How can a nanobody grip a surface that mixes greasy side chains, charged ones and the polar backbone of a β-strand? Burying nonpolar groups is favorable, but any polar group buried with them needs a partner to replace the water it loses. That is the problem posed by this target, a RelE/ParE family toxin of a type II toxin-antitoxin system from Bacteria candidate phyla. All structures and binding outcomes here come from computational prediction, not from measurement.

Target sequence: MHFTFSESASRDVKKLPKNIQKRLRTKLRHCQSAAEPLSFGKRLSKHQVATHRFRVGAYRLLVKQTGQELRILRVRHRKDVYKT

Starting nanobody (VHH): QVQLVESGGGLVQPGGSLRLSCAASRSISSFTYMGWYRQAPGKERESVASHHRGLFTIYADSVKGRFTISRDNAKNTVYLQMNSLKPEDTAVYYCTTSLKSSSRLSWGQGTQVTVSS

Here is the predicted structure of the unmutated complex.
């Protein structure tokens, strides 16, 4: 499995502190190397677009899985995710 | 649509080096994602290197420090420099990319890399 970023998610990441960006990169590398990459996230059965949610510290990644692609749709602070 | 053609594969001894090339039918300056995957016989396709434009590059743990993804925009070509090759690097290597507005990856045909003494 591999991660890709939507244009919106790329903009979200660029606004993050550099240390958080580094933690994100490390998390994605670990997830991609794992036997079960989806086990690092939570399945979302009721979301209209995203299929999974991953965590990096206080931030959440909204992810849509299509086959072997894990497309990161948004990267938001946990409080902003709840505001929908 | 983007057409991708890999080349540069071959037979090499352990410890050797190869540089894979991926020629694109469109300007690679517009790509948001450039990646290399590999598939060994009887195994699932795995990510080797991922370049996320404007963000960072991710390498699989098994190749970190040995492989480097790069590009030449003038030649519309993405590269994978592979050093210190091991028998477990034997696979078909695929280039993949995504354009700014696309939700789907484009894939090349693959190039065979064989590392054997």
């Amino acid at each position: 499995m591999h991660f890709t970023f939507s244009e919106s998610a790329s903009r979200d990441v660029k606004k993050l502190p550099k240390n958080i960006q580094k933690r994100l990169r490390t998390k994605l590398r670990h997830c991609q190397s794992a036997a079960e990459p989806l086990s690092f996230g939570k399945r979302l059965s009721k979301h209209q677009v995203a299929t999974h949610r991953f965590r990096v510290g206080a931030y959440r990644l909204l992810v849509k899985q299509t086959g072997q692609e894990l497309r990161i749709l948004r990267v938001r602070h946990r409080k902003d995710v709840y505001k929908t | 649509q983007v057409q991708l053609v890999e080349s540069g594969g071959g037979l090499v001894q352990p410890g050797g080096s190869l540089r894979l090339s991926c020629a694109a039918s469109r300007s690679i300056s517009s790509f948001t994602y450039m990646g290399w995957y590999r598939q060994a016989p009887g195994k699932e396709r795995e990510s080797v290197a991922s370049h996320h434009r404007g963000l960072f590059t991710i390498y699989a743990d098994s190749v970190k420090g040995r492989f480097t993804i790069s590009r030449d925009n003038a030649k519309n070509t993405v590269y994978l420099q592979m050093n210190s090759l091991k028998p477990e690097d034997t696979a078909v290597y695929y280039c993949t990319t995504s354009l700014k507005s696309s939700s789907r990856l484009s894939w090349g045909q693959g190039t065979q890399v064989t590392v054997s003494s």

Numbering runs sequentially along each chain and follows no antibody scheme. At the start, the binder's CDR2 lies against target strand residue F5 and the neighboring helices, while binder Y33, Y37 and L105 meet the same strand at H2 and T4. Each candidate is made from, and compared with, the parent sequence, meaning the best design so far. Mutations always refer to the binder.

What happens when F56P and T57E in CDR2 are combined with S102L in CDR3?

Result: The candidate is predicted to bind far worse and is discarded. In the parent, binder F56 rests against target F5, L24, R25 and L28, T57 grazes target R25, and S102 has no steady partner. The variant cannot be placed reliably, so its contacts are unknown. Proline removes a large nonpolar ring and restricts the backbone, a plausible but unisolated cause.

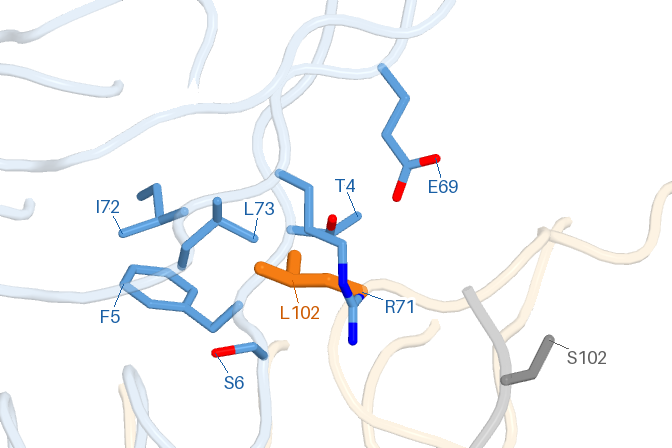
S102L laid onto the earlier design's pose near target T4, E69 and R71, with the old side chain gray, the new one orange and target residues blue. Each close-up shows one of several predicted models, with close polar atoms joined by dashes; the text follows the consensus of the predictions, so the two can differ.

How does the binder respond to R53P in CDR2 with S103T and L105H in CDR3?

Result: This is a predicted gain, and the candidate becomes the parent sequence. Binder L105 only leaned on target H2, whereas histidine also hydrogen-bonds to it and reaches target E69. Binder T103 brushes target R71 as well as E69, and position 53 makes no steady contact either way. Target H2 also gains contact with binder Y33 and a backbone hydrogen bond with binder Y37. A polar ring seems suited to these polar neighbors, though the three mutations share the credit.

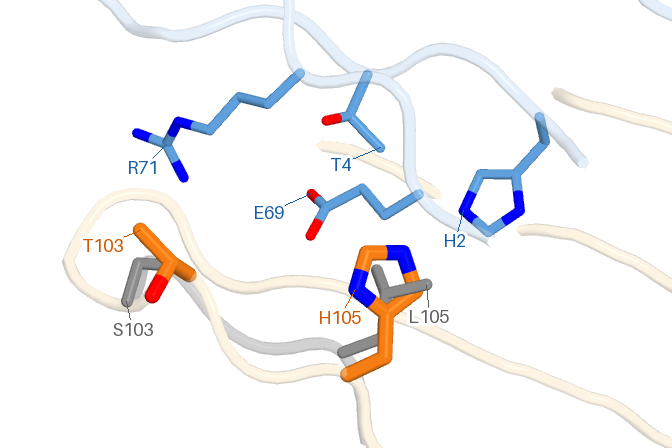
L105H and S103T with target H2, T4, E69 and R71.

What does K100R in CDR3 do on its own?

Result: It is predicted to be neutral, so lysine stays. Both side chains lie against target E7, and both are long and positively charged, which probably makes them equivalent beside this glutamate.

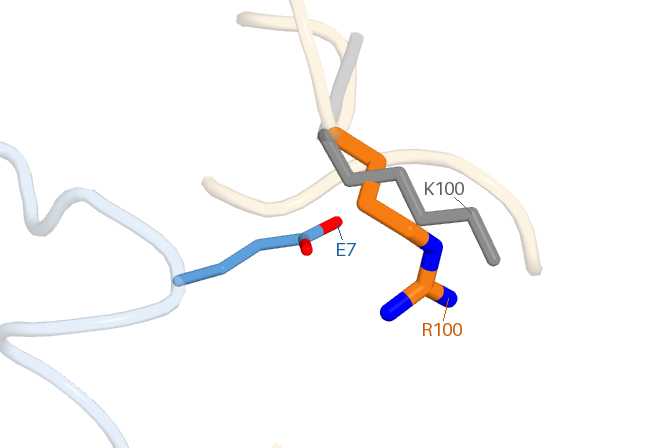
K100R beside target E7.

What follows from S50L and H52F in CDR2 together with H105D in CDR3?

Result: The set is predicted to be strongly deleterious, yields no dependable binding mode and is dropped. In the parent, binder S50 skims target H2 and Q32, and binder H52 touches target F5. Both lose their polar groups, while aspartate at 105 replaces a hydrogen-bonding ring with a negative charge near target E69. Crowding or repulsion could be responsible.

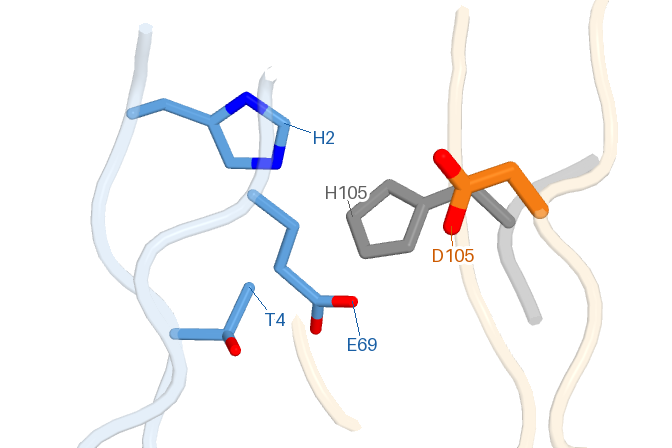
H105D laid onto the earlier design's pose near target H2, T4 and E69.

How does the single CDR2 mutation F56N fare?

Result: It is predicted to bind much more weakly, and the parent stands. Binder F56 covers target F5, L24, R25 and L28, but with asparagine no convincing complex emerges. This mutation alone accounts for the loss, which suggests that a short polar amide cannot stand in for nonpolar bulk on that patch.

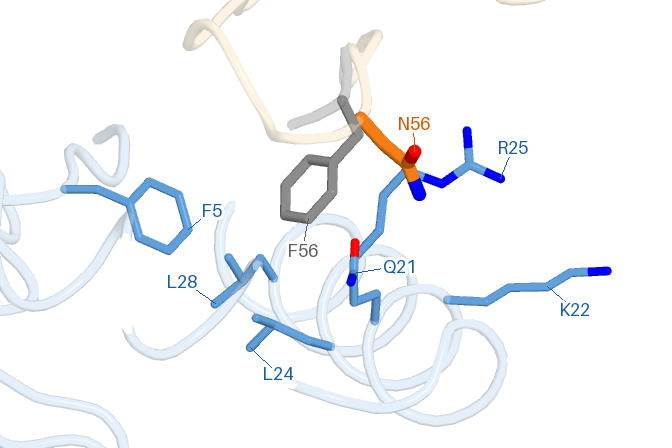
F56N laid onto the earlier design's pose near target F5, L24, R25 and L28.

And the single CDR3 mutation S98L?

Result: It is predicted to be beneficial and is carried forward. Serine had no steady target contact, whereas leucine settles against target T4. The longer nonpolar side chain probably bridges a gap and covers more of the threonine.

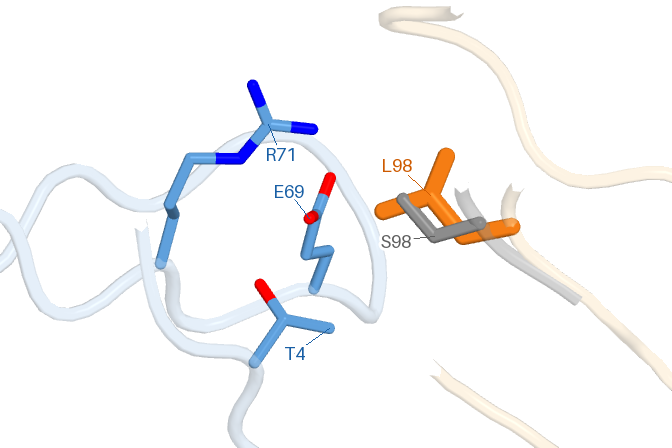
S98L with target T4, E69 and R71.

What is the effect of Y33W, L55M and H105Y, one in each CDR?

Result: A large loss is predicted, and none is kept. In the parent, binder Y33 meets target H2 and T4, L55 meets target F5, S10, V13 and K14, and H105 hydrogen-bonds to target H2. The variant's position is uncertain. Two enlarged rings near the same histidine may crowd it, although the methionine could also contribute.

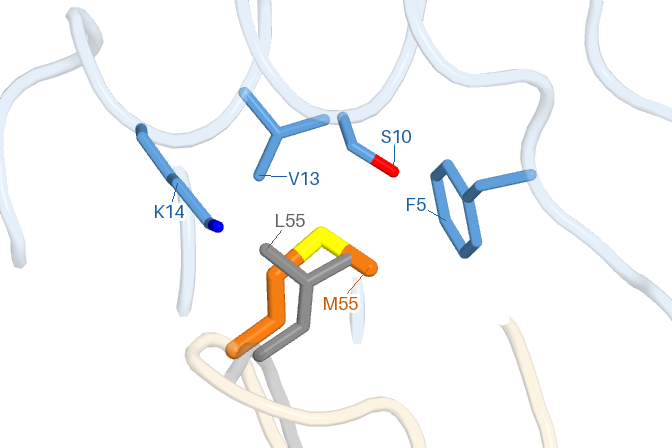
L55M with target F5, S10, V13 and K14.

How does the parent compare with a candidate carrying F56Q in CDR2 and L98V and K100V in CDR3?

Result: The candidate is predicted to bind far worse, cannot be positioned with confidence and is set aside. Glutamine puts an amide where binder F56 met the nonpolar patch, echoing F56N. Valine at 98 shortens the side chain that reaches target T4, and valine at 100 cannot form the salt bridge that lysine makes with target E7 in this parent. Any of these could matter.

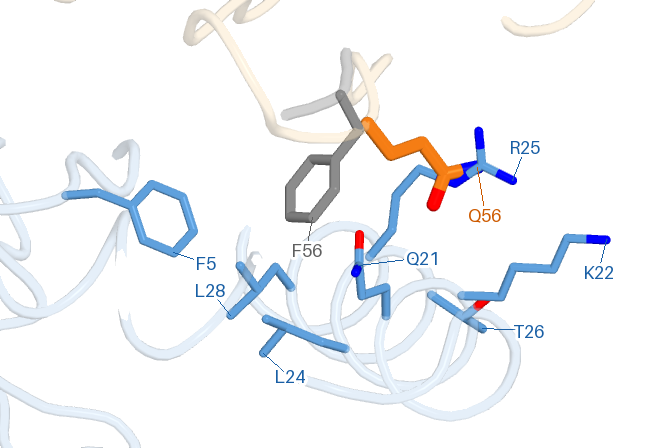
F56Q laid onto the earlier design's pose near target F5, L24, R25 and L28.

What comes of S50K and G54Y in CDR2 with H105L in CDR3?

Result: These mutations are predicted to be very damaging, and the parent is retained. No reliable complex is obtained. Binder S50 and G54 are small and only graze the target, at H2 and Q32 and at K14 respectively, so large replacements may not fit. Leucine at 105 cannot hydrogen-bond to target H2, but the starting design bound in the model with that leucine, so it is unlikely to be the whole explanation.

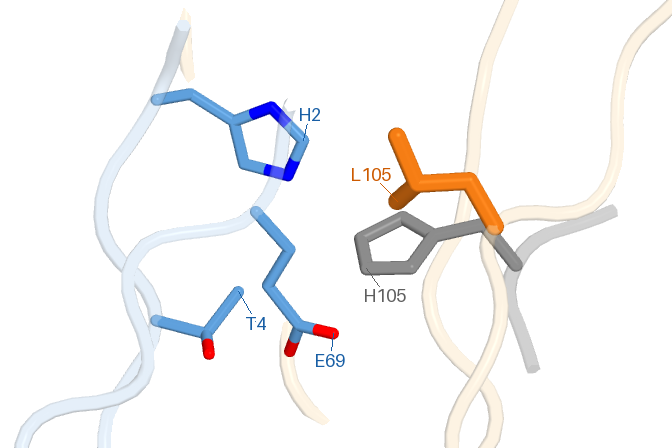
H105L laid onto the earlier design's pose near target H2, T4 and E69.

What do Y33E in CDR1 and F56M and I58L in CDR2 do together?

Result: The candidate is predicted to bind much more weakly and is not adopted. Where binder Y33 lay firmly against target H2 and T4, glutamate only skims H2, F3 and T4, and binder Y37 loses its hydrogen bond to the target H2 backbone. Methionine keeps the partners of F56, while leucine at 58 trades target R29 for R25 and keeps L28. The loosened strand contact is a likely contributor.

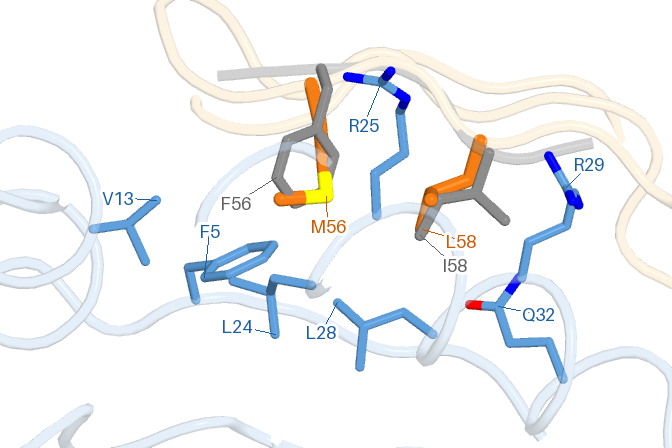
F56M and I58L with target F5, L24, R25, L28 and R29.

How does Y33L in CDR1 perform alongside S50K and Y59F in CDR2?

Result: The prediction is a severe loss, so the parent is unchanged. The variant has no well-defined placement. Leucine removes the ring that binder Y33 sets against target H2 and T4, and lysine again puts length and charge near target H2 and Q32. Binder Y59, which loses its hydroxyl, had only fleeting contact with target R29 and S33, making it a less obvious cause.

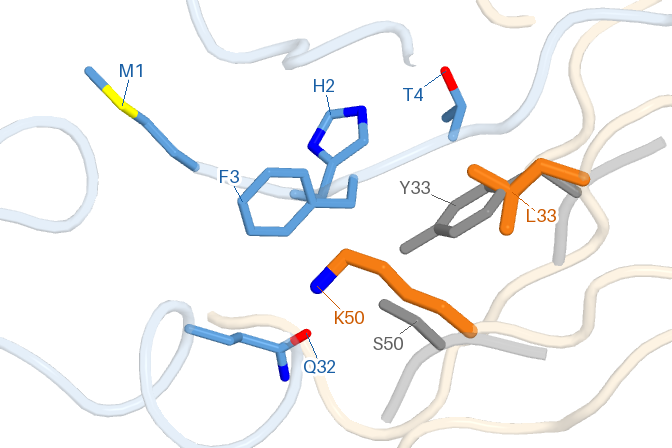
Y33L and S50K with target H2, F3, T4 and Q32.

What if CDR2 receives S50Y, L55F and F56K?

Result: The combination is predicted to be highly deleterious and is discarded, with no trustworthy complex to inspect. Lysine would bring a positive charge to the nonpolar patch beneath binder F56, close to target R25. The new rings might also overfill the spaces at 50, beside target Q32, and at 55, beside target F5 and V13.

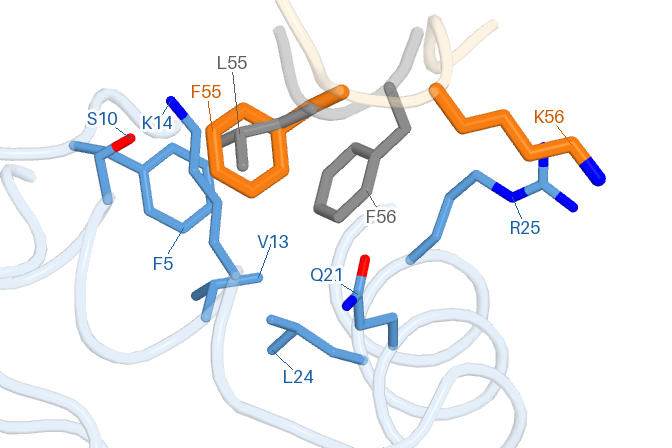
L55F and F56K laid onto the earlier design's pose near target F5, V13, K14, L24 and R25.

What is the outcome of I28V, F56L and S101G, one in each CDR?

Result: The candidate is predicted to bind more tightly and becomes the parent sequence. Binder L56 keeps target F5, R25 and L28 but gives up L24. Binder position 28 still has no steady contact, and G101 now brushes target E7. Hydrogen bonds appear from binder S50 to target Q32, binder H52 to the target F3 backbone, and the binder T57 backbone to target R29. Binder Y37 loses its bond to the target H2 backbone, and binder D61 loses its salt bridge with target R29 and its backbone bond to target S33. A smaller, still nonpolar residue at 56 may let CDR2 settle differently, but its effect is not isolated.

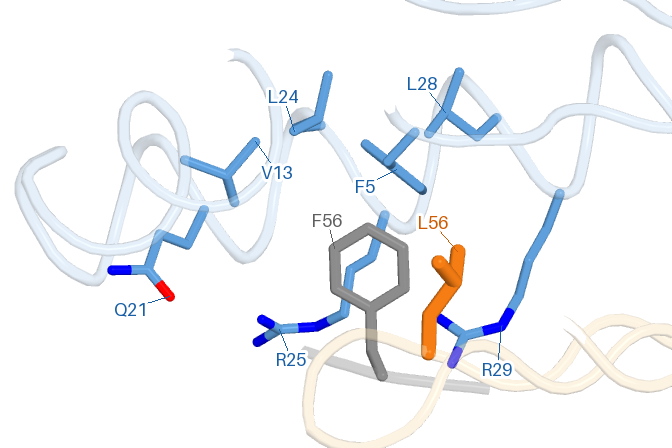
F56L with target F5, L24, R25, L28 and R29.

How do T32I in CDR1, L55I in CDR2 and H105L in CDR3 affect the design?

Result: They are predicted to bind far worse as a set and are not kept. Binder I32 gains contact with target E7, and I55 adds target S10 and V13 to F5 and K14. However, L105 keeps only target E69, giving up H2. Binder S50 loses its bond to target Q32, L98 leaves target T4, and the hydrogen bond from H52 moves from the target F3 backbone to that of F5. The added contacts apparently do not compensate for this shifted hold on the strand.

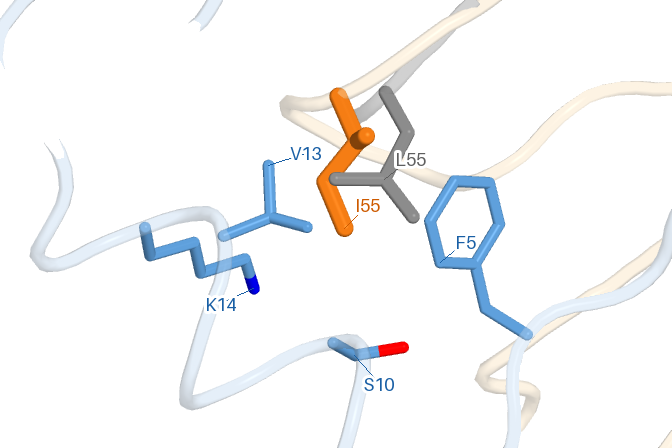
L55I with target F5, S10, V13 and K14.

What about I58L in CDR2 with G101H and S102Q in CDR3?

Result: This is a large predicted loss, and the parent remains. Binder I58 spans target L28, R29 and Q32, whereas leucine meets only R25. Binder L56 loses target L28, the S50 and T57 hydrogen bonds disappear, and binder K64 sits near the like-charged target R29. Positions 101 and 102 still only graze target E7 and R71. This suggests that isoleucine's branching helps seat CDR2 on the helix, though I58L is not tested alone.

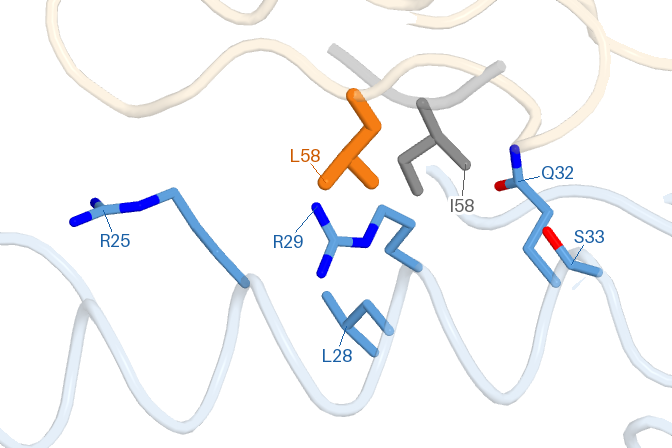
I58L with target R25, L28, R29 and Q32.

What does Y33Q in CDR1 do by itself?

Result: It is predicted to be very damaging, so tyrosine stays. Binder Y33 lies against target H2 and T4, and with glutamine the binding mode becomes uncertain. The broad, rigid ring probably supplies a fit that a flexible amide cannot, and the other replacements tried here are consistent with a specific preference for tyrosine.

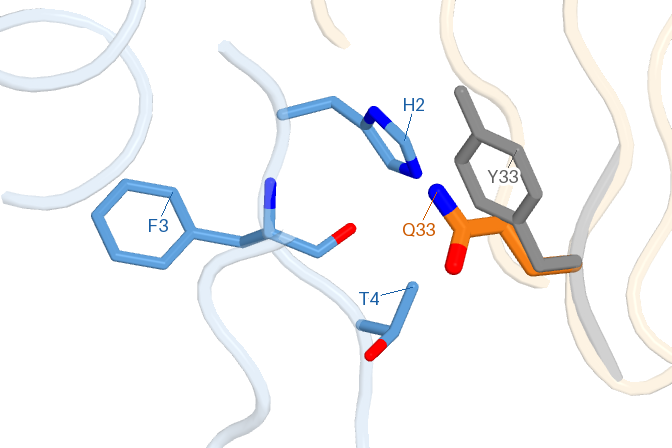
Y33Q laid onto the earlier design's pose near target H2, F3 and T4.

How does a candidate with Y33K, L55K and H105P, one in each CDR, compare?

Result: It is predicted to bind much more weakly, has no reliable placement and is dropped. It removes the binder Y33 ring from target H2 and T4 and the binder H105 hydrogen bond from target H2. It also puts a positive charge at 55, where leucine lay against target F5 and K14. Their separate effects cannot be resolved.

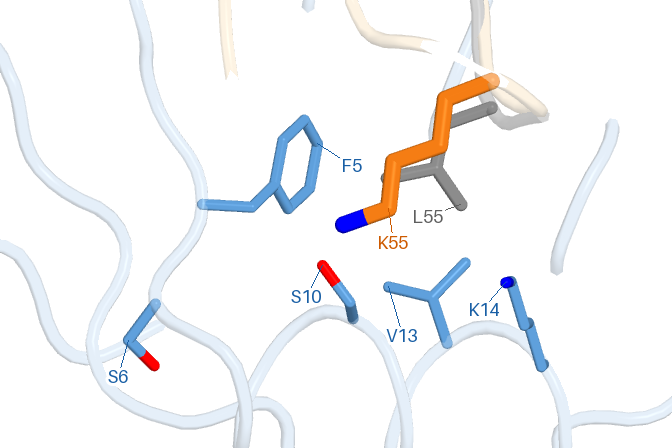
L55K laid onto the earlier design's pose near target F5, S10, V13 and K14.

The best design overall carries I28V, R53P, F56L, S98L, S101G, S103T and L105H. It is predicted to bind far better than the start, with a confidently modelled interface.

Final sequence: QVQLVESGGGLVQPGGSLRLSCAASRSVSSFTYMGWYRQAPGKERESVASHHPGLLTIYADSVKGRFTISRDNAKNTVYLQMNSLKPEDTAVYYCTTLLKGSTRHSWGQGTQVTVSS

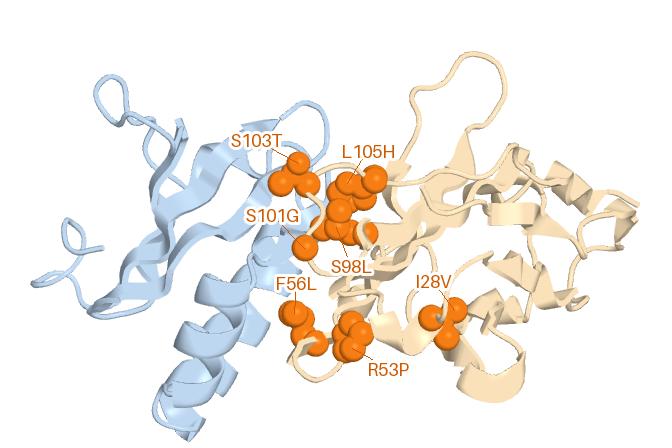
The final complex, with the target pale blue, the binder pale orange and side chains that differ from the start as orange spheres.

On the target strand at H2 and T4, the predictions favor tyrosine at binder position 33, leucine at 98, and hydrogen-bonding rings at 105 and framework position 37. Over target F5 and the helices, they favor nonpolar side chains: leucine at 55, leucine or phenylalanine at 56, and isoleucine at 58. Polar links complete the modelled interface, from a small serine at 50 to target Q32, histidine at 52 to the target F3 backbone, and the backbones of binder T57 and T103 to target R29 and R71. Lysine and arginine at 100 serve about equally beside target E7.

The clearest things to avoid, according to the predictions, are a polar residue at 56 and loss of the tyrosine at 33, each supported by a single mutation. Large residues at 50, replacements at 55, leucine at 58 and removal of the histidine at 105 also accompany predicted losses, but only in combinations, so those cautions are less certain.